Engineer: The target is the FAD-linked sulfhydryl oxidase of African swine fever virus: MLHWGPKFWRALHLYAIFFSDAPNWKEKYEAIQWILNFIESLPCTMCRHHAFSYLTKNPLTLNNSEDFQYWTFAFHNNVNKRLNKKIISWSEYKNIYEQSILKTIEYGKTDFIGAWSSL

The starting nanobody, numbered sequentially along its chain, is: QVQLQESGGGLVQAGGSLRLSCTTSGRTESLLAVSWFRQAPGEEREFVGAIFFYASDPYYADSVKGRFTISRDNAKNTFYLQMNSLKTEDTAVYYCAAAREIEDPEDEGDYDYWGQGTQVTVSS

In silico complex, binder last:
């Protein structure tokens, strides 16, 4: 469980970061399919059920990359809150993101993305 | 196994507003998109806009962008088409449609389920 979590979170956040700032319908449809496949790929049955329930109640926000990142941020915080783990604010997420999040996520800023993604 | 029911059509003067409703029932969990189409007399059916079931953001035809808004109420299983600044060329039968798979949301052939249509007439 612990070893797969950070990699799955990194993949999710990176997908939203590289999502279009002016998406067409095909890009939105592909993002929906990607998210559905991402959820089906989760190794834990309870994790899959929780993720589908969350998606059903909180549809994706796909107007641009920032909206999609907010959705992934809110989802990650929702999971962490249910597991009694660290949550962060949107401003904290954006600060980490603006500091070249790709390499930071991969090797961890120890205080925020690492702790937020790690168990 | 999905039923769609439109309502809210009627007669309205140019510049006015009207809200259409599309109530969904049946096995809706398999749906990926709900769309609005319209057909004026003697014309082909025209895409108006779509909303994906797992996304909150609608997609619109250029001819209605800025005037029409699609929204949803999950508690009522209802999708809305809010039409503002109506023009006489908006006169048509409006249909809601739903799809389990989409290759092109603007292609009426991609939609598996259709409502009966509701008439919107915009008078000058």

Analyst: All structures and binding outcomes here are computed predictions, not measurements.

Engineer: Relative to the starting design, would L32M with E103D be expected to raise or lower binding?

Analyst: Raise it, most likely, so this becomes the running best. In the binder's CDR1, L32 rests against target Y29 alone, while M32 also reaches target I32 and L36. A longer, flexible side chain plausibly suits that hydrophobic helix face. Binder position 103 only grazes target W25 before and after. Methionine looks the likelier contributor, but this step doesn't separate the swaps.

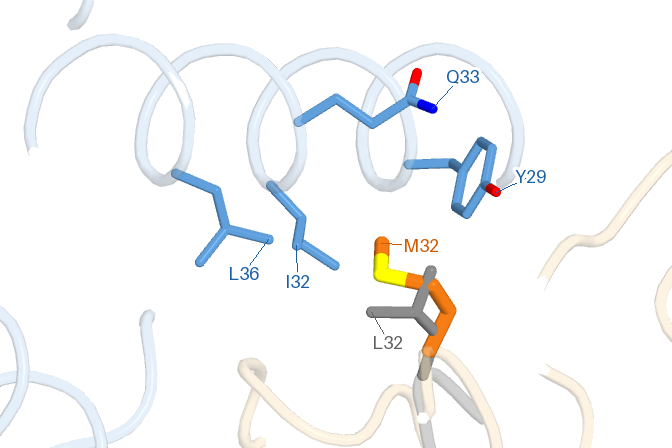
L32M near target Y29, I32, Q33 and L36, with the old side chain gray, the new one orange and target residues blue. The close-ups each come from a single predicted structure, whose polar contacts are dashed; the description keeps to bonds found in a majority of the models.

Engineer: Are S56T, D57T and P105Y tolerated without loss of predicted affinity?

Analyst: Yes, and predicted affinity even improves slightly, so all three carry forward. Binder T56 keeps the backbone hydrogen bond with target L60 and trades a side-chain bond for packing against target P59. Binder T57 still hydrogen-bonds to target N63 but loses the aspartate's contacts with L62. Binder Y105 lies against target W25, as the proline did, and binder Y59 gains contacts with target W25 and K28. No single swap can take the credit.

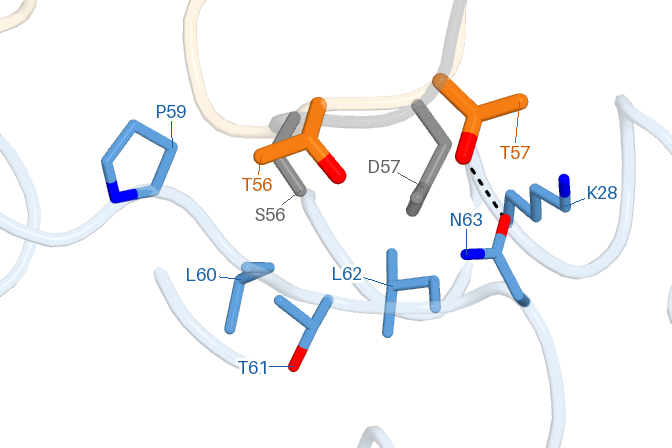
D57T and S56T beside target K28, P59, L60, T61, L62 and N63.

Engineer: What consequence do M32F, Y54I and Y59D have for binding?

Analyst: Predicted binding becomes far weaker, and the running best stays. There, binder Y54 nestles among target I32, L36, F52 and L55, binder M32 covers target Y29, I32 and L36, and binder Y59 meets target W25 and K28. The variant has no reliable docked arrangement, so its contacts are unknown. Reshaping three packing residues at once may be too disruptive.

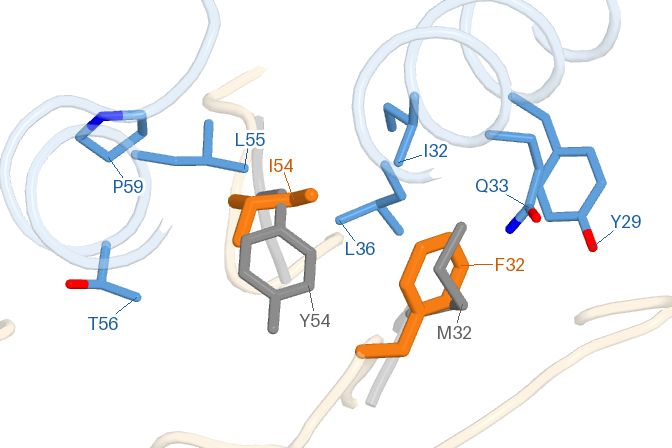
Y54I and M32F with target Y29, I32, Q33, L36, L55, T56 and P59.

Engineer: What are Y54H and D104W likely to do to binding?

Analyst: Likely diminish it greatly, so neither is kept. The binder can't be placed on the target with confidence. Histidine is smaller and more polar than tyrosine and may serve the hydrophobic patch around binder position 54 poorly. However, binder D104 only brushes target W25, and a bulky tryptophan there could also be responsible.

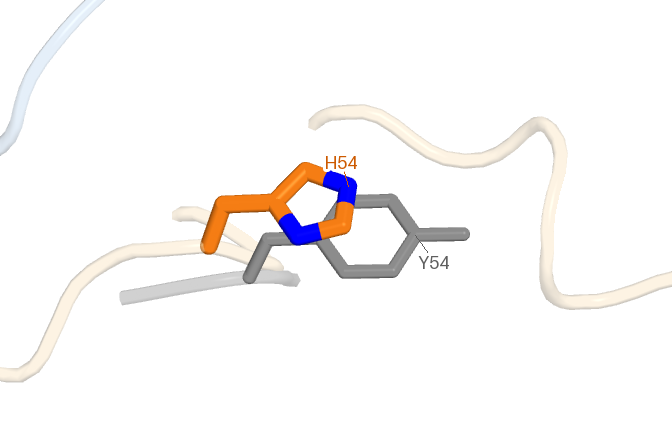
Y54H, with the old binder overlaid on the new pose.

Engineer: Relative to the running best, would A55N with I102F be expected to raise or lower binding?

Analyst: Lower it sharply, most likely, and both are dropped. Binder A55 sits against target I32, while binder I102 contacts target W25 and Y29. A polar group at the first site or a large ring at the second might fit badly, but the modelled complex is too uncertain to tell.

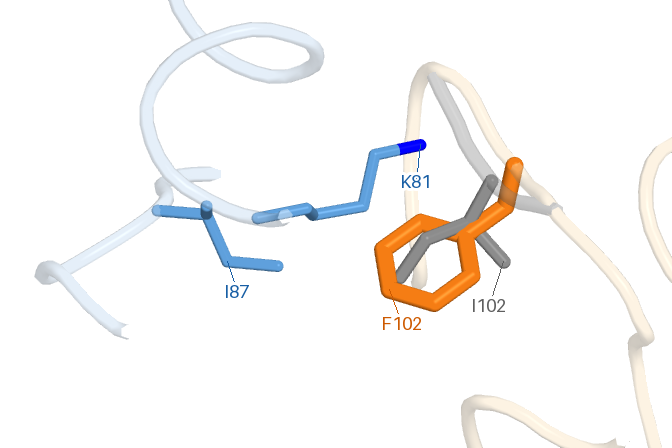
I102F with target K81 and I87, the old binder overlaid on the new pose.

Engineer: Are T56V, E101F and Y105K tolerated without loss of modelled affinity?

Analyst: Yes, with predicted affinity about unchanged, so the running best stands. Binder V56 retains the backbone bond to target L60 and touches target T61 as well as P59, suggesting that threonine's hydroxyl is dispensable. Binder K105 still leans on target W25, and position 101 stays at the fringe, skimming target Y29 and now Q33.

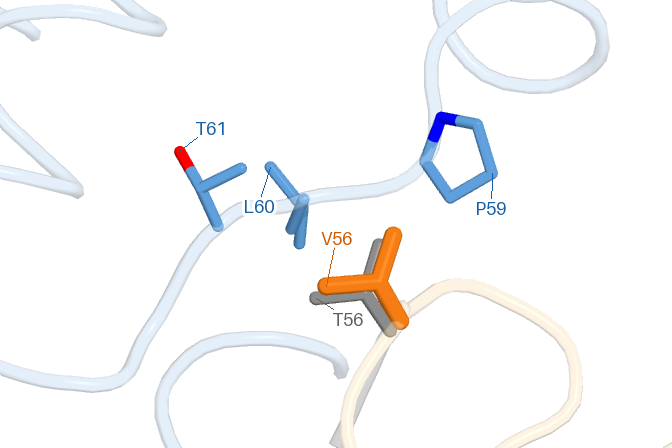
T56V beside target P59, L60 and T61.

Engineer: What consequence does T57D have for binding?

Analyst: Binding is predicted to become stronger, and the restored aspartate joins the running best. Binder T57 hydrogen-bonds to target N63, whereas D57 now forms a salt bridge with target K28. This swap comes alone, so the gain is its own, probably from engaging that lysine. It also suggests that the earlier step containing D57T improved despite that swap.

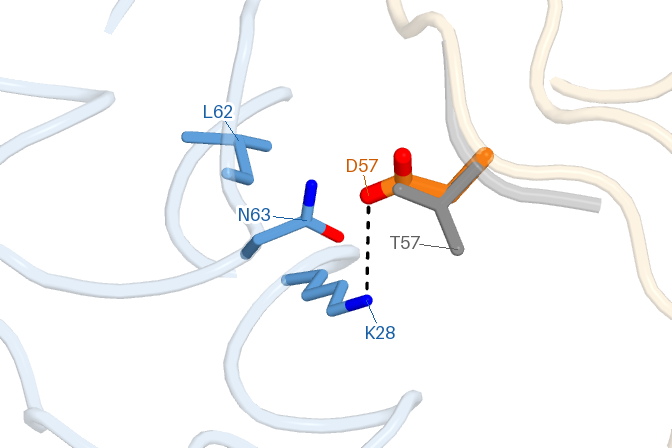
T57D near target K28, L62 and N63.

Engineer: What's the binder swap F52W likely to do to binding?

Analyst: Likely nothing much, so it isn't adopted in this step. Both rings lie against target W25, Y29 and I32, and tryptophan also reaches K28. Binder A55 gains contact with target L60 and L62, but binder D57 loses its salt bridge and binder I102 its hold on target Y29. The gains and losses may cancel.

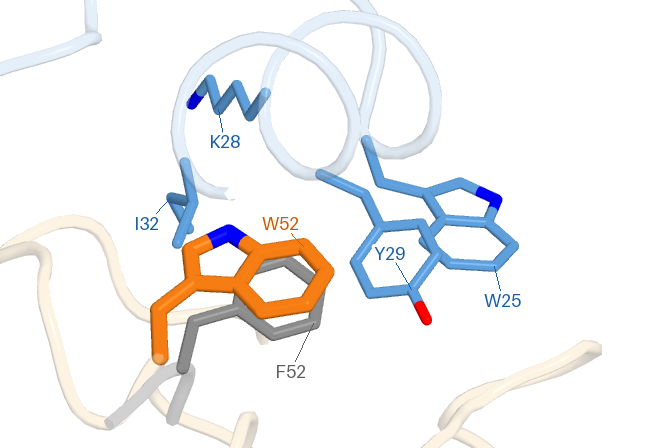
F52W among target W25, K28, Y29 and I32.

Engineer: Would E29R, F52W and P58T together be expected to raise or lower binding?

Analyst: Raise it slightly, most likely, and all three enter the running best. Binder E29 has no stable partner, whereas R29 rests on target F52. Binder W52 covers the same three target residues as the phenylalanine, this time with the neighbouring salt bridge intact. Binder position 58 makes no lasting contact either way. Since F52W alone is neutral, the gain presumably involves the other swaps or the combination.

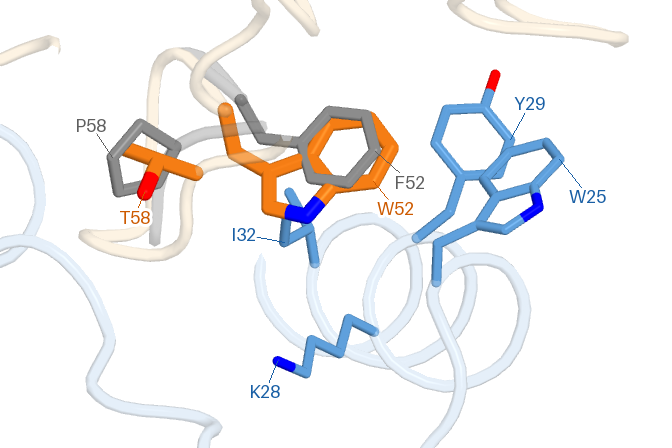
F52W and P58T with target W25, K28, Y29 and I32.

Engineer: Is the reversal W52F tolerated without loss of predicted affinity?

Analyst: Yes, modelled affinity is about the same, and the running best keeps W52. Either ring contacts target W25, Y29 and I32. Two single-swap comparisons now suggest that phenylalanine and tryptophan serve about equally well here.

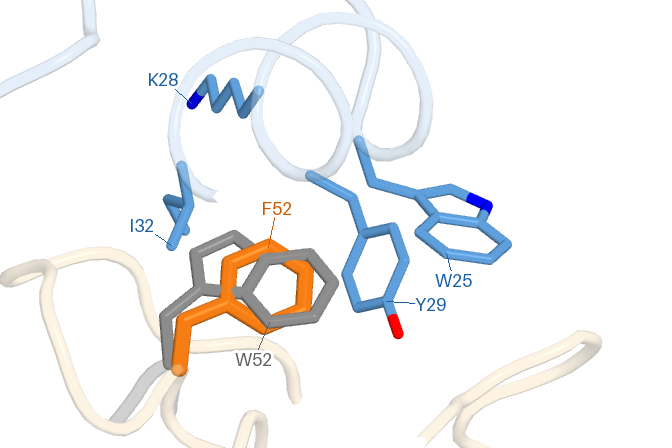
W52F among target W25, K28, Y29 and I32.

Engineer: What consequence does E101W have for binding?

Analyst: Essentially none is predicted, so it isn't kept. Like glutamate, tryptophan at binder position 101 hardly reaches target Y29. Extra hydrophobic surface probably offers little when there is nothing to bury it against.

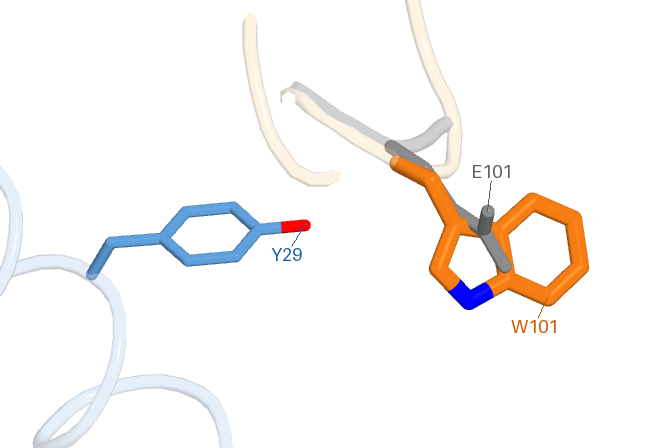
E101W near target Y29.

Engineer: What's D57Q likely to do to binding?

Analyst: Likely very little, and the binder keeps D57. Glutamine replaces the salt bridge to target K28 with a hydrogen bond and still lies along that lysine, though contact with target L62 goes. A neutral polar partner for K28 may therefore suffice, although a new salt bridge between binder R29 and target E40 could be compensating.

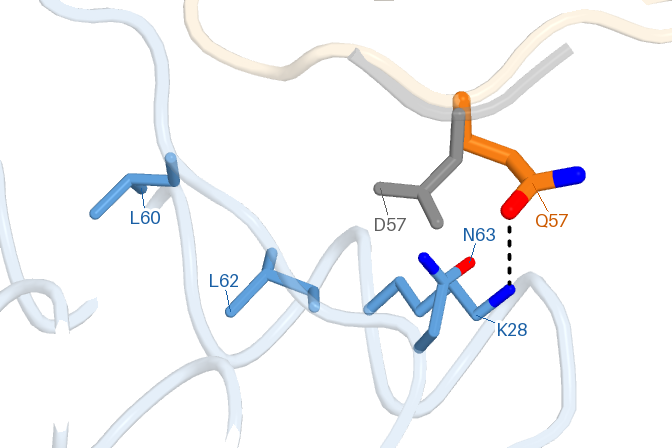
D57Q beside target K28, L60, L62 and N63.

Engineer: Relative to the running best, would W52L, Y54F and I102N be expected to raise or lower binding?

Analyst: Lower it, most likely, so they are discarded. Binder L52 touches target W25, K28 and I32 but misses Y29. Binder N102 adds hydrogen bonds to target W25, yet also gives up packing against Y29. Binder F54 preserves the tyrosine's contacts. Reduced hydrophobic cover of target Y29 is a reasonable explanation, though no swap is isolated.

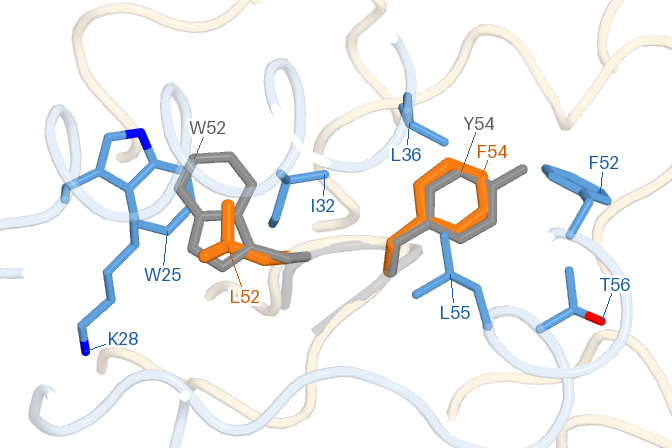
Y54F and W52L with target W25, K28, I32, L36, F52, L55 and T56.

Engineer: Are W52P, D57S and R100E tolerated without loss of computed affinity?

Analyst: No, predicted affinity falls, and the running best holds. Binder P52 retains only target I32, losing W25 and Y29. Binder S57 has no salt bridge and scarcely reaches target K28 and N63. Binder position 100 remains marginal, so the smaller side chains at 52 and 57 are the likelier causes.

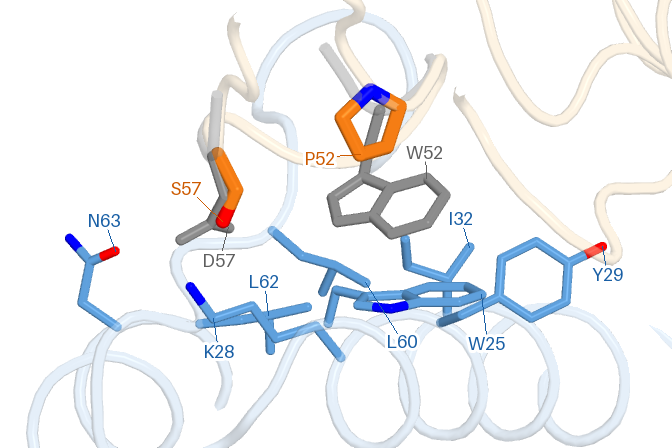
W52P and D57S with target W25, K28, Y29, I32, L60, L62 and N63.

Engineer: What consequence do W52I, Y54F and D57W have for binding?

Analyst: Computed binding becomes far weaker, so none is retained. Binder I52 holds only target W25, while binder F54 keeps its neighbours and adds target T56. Binder W57 spreads over target W25, K28, I32, T61 and L62 but forfeits the salt bridge, and binder A55 loses its packing. The new bulk may unsettle CDR2 just as the ring at 52 is removed, so touching more residues need not mean a better fit.

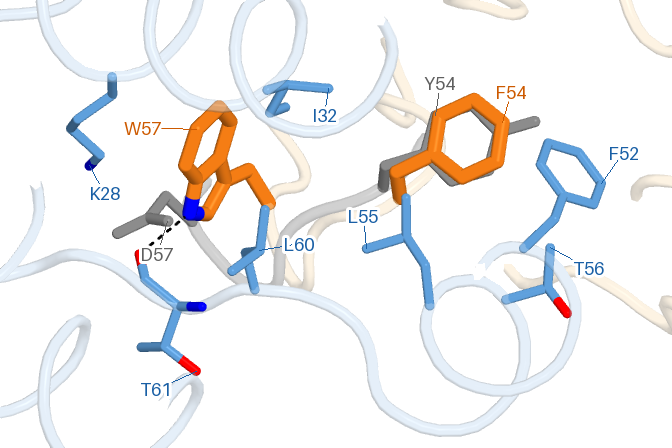
Y54F and D57W with target K28, I32, F52, L55, T56, L60 and T61.

Engineer: What are R100E and G109N likely to do to binding?

Analyst: Likely nothing, leaving the running best as it is. Binder position 100 only grazes target Y29 with either charge, and position 109 has no persistent target contact. Both seem too peripheral for these swaps to matter.

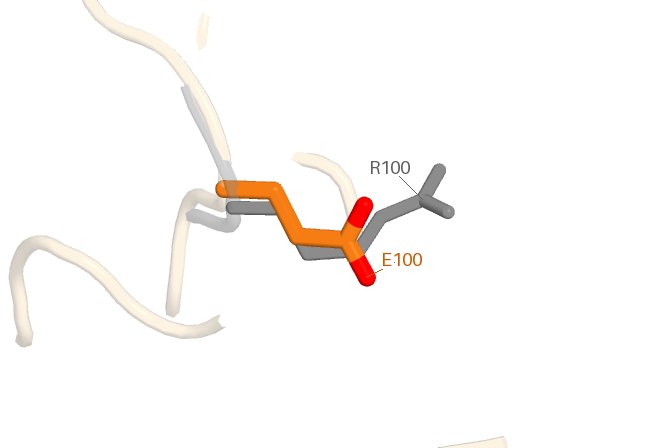
Close-up of the binder swap R100E.

Engineer: Which design comes out best overall?

Analyst: The one carrying E29R, L32M, F52W, S56T, P58T, E103D and P105Y, with the original aspartate back at 57. It is predicted to bind far better than the start, with a confidently modelled interface: QVQLQESGGGLVQAGGSLRLSCTTSGRTRSLMAVSWFRQAPGEEREFVGAIWFYATDTYYADSVKGRFTISRDNAKNTFYLQMNSLKTEDTAVYYCAAAREIDDYEDEGDYDYWGQGTQVTVSS

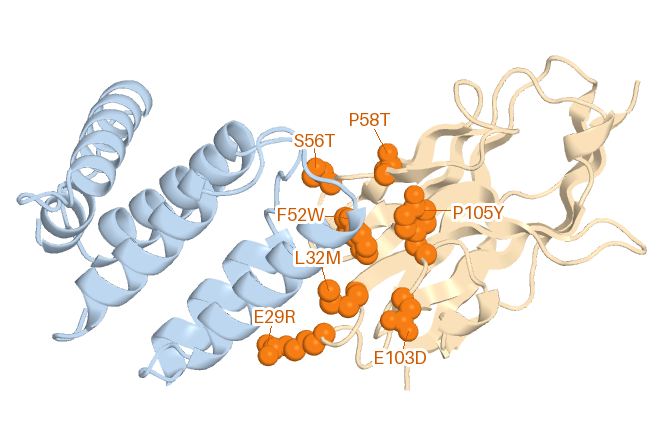
The whole final complex, with the target pale blue, the binder pale orange and side chains that differ from the start as orange spheres.

Engineer: What does this target want from a binder?

Analyst: The predictions favor hydrophobic cover of the target helix bearing W25, Y29, I32 and L36, led by CDR2. That means phenylalanine or tryptophan at binder position 52, supported by binder M32, A55 and I102. Binder Y54 fills the patch formed by target I32, L36, F52 and L55. Phenylalanine reproduces those contacts, but appears only in combinations predicted to bind worse, so tyrosine is the safer choice.

The backbone at binder positions 54 and 56 pairs with target L60, and position 57 does best with a polar side chain that reaches target K28, such as aspartate or glutamine. The swaps tried at binder positions 100, 101 and 109 make little predicted difference.

The predictions disfavor combinations that remove the ring at binder position 52, put isoleucine or histidine at 54, place serine or tryptophan at 57, or replace I102 with phenylalanine or asparagine. Each of those warnings comes from grouped swaps, so the individual costs remain uncertain.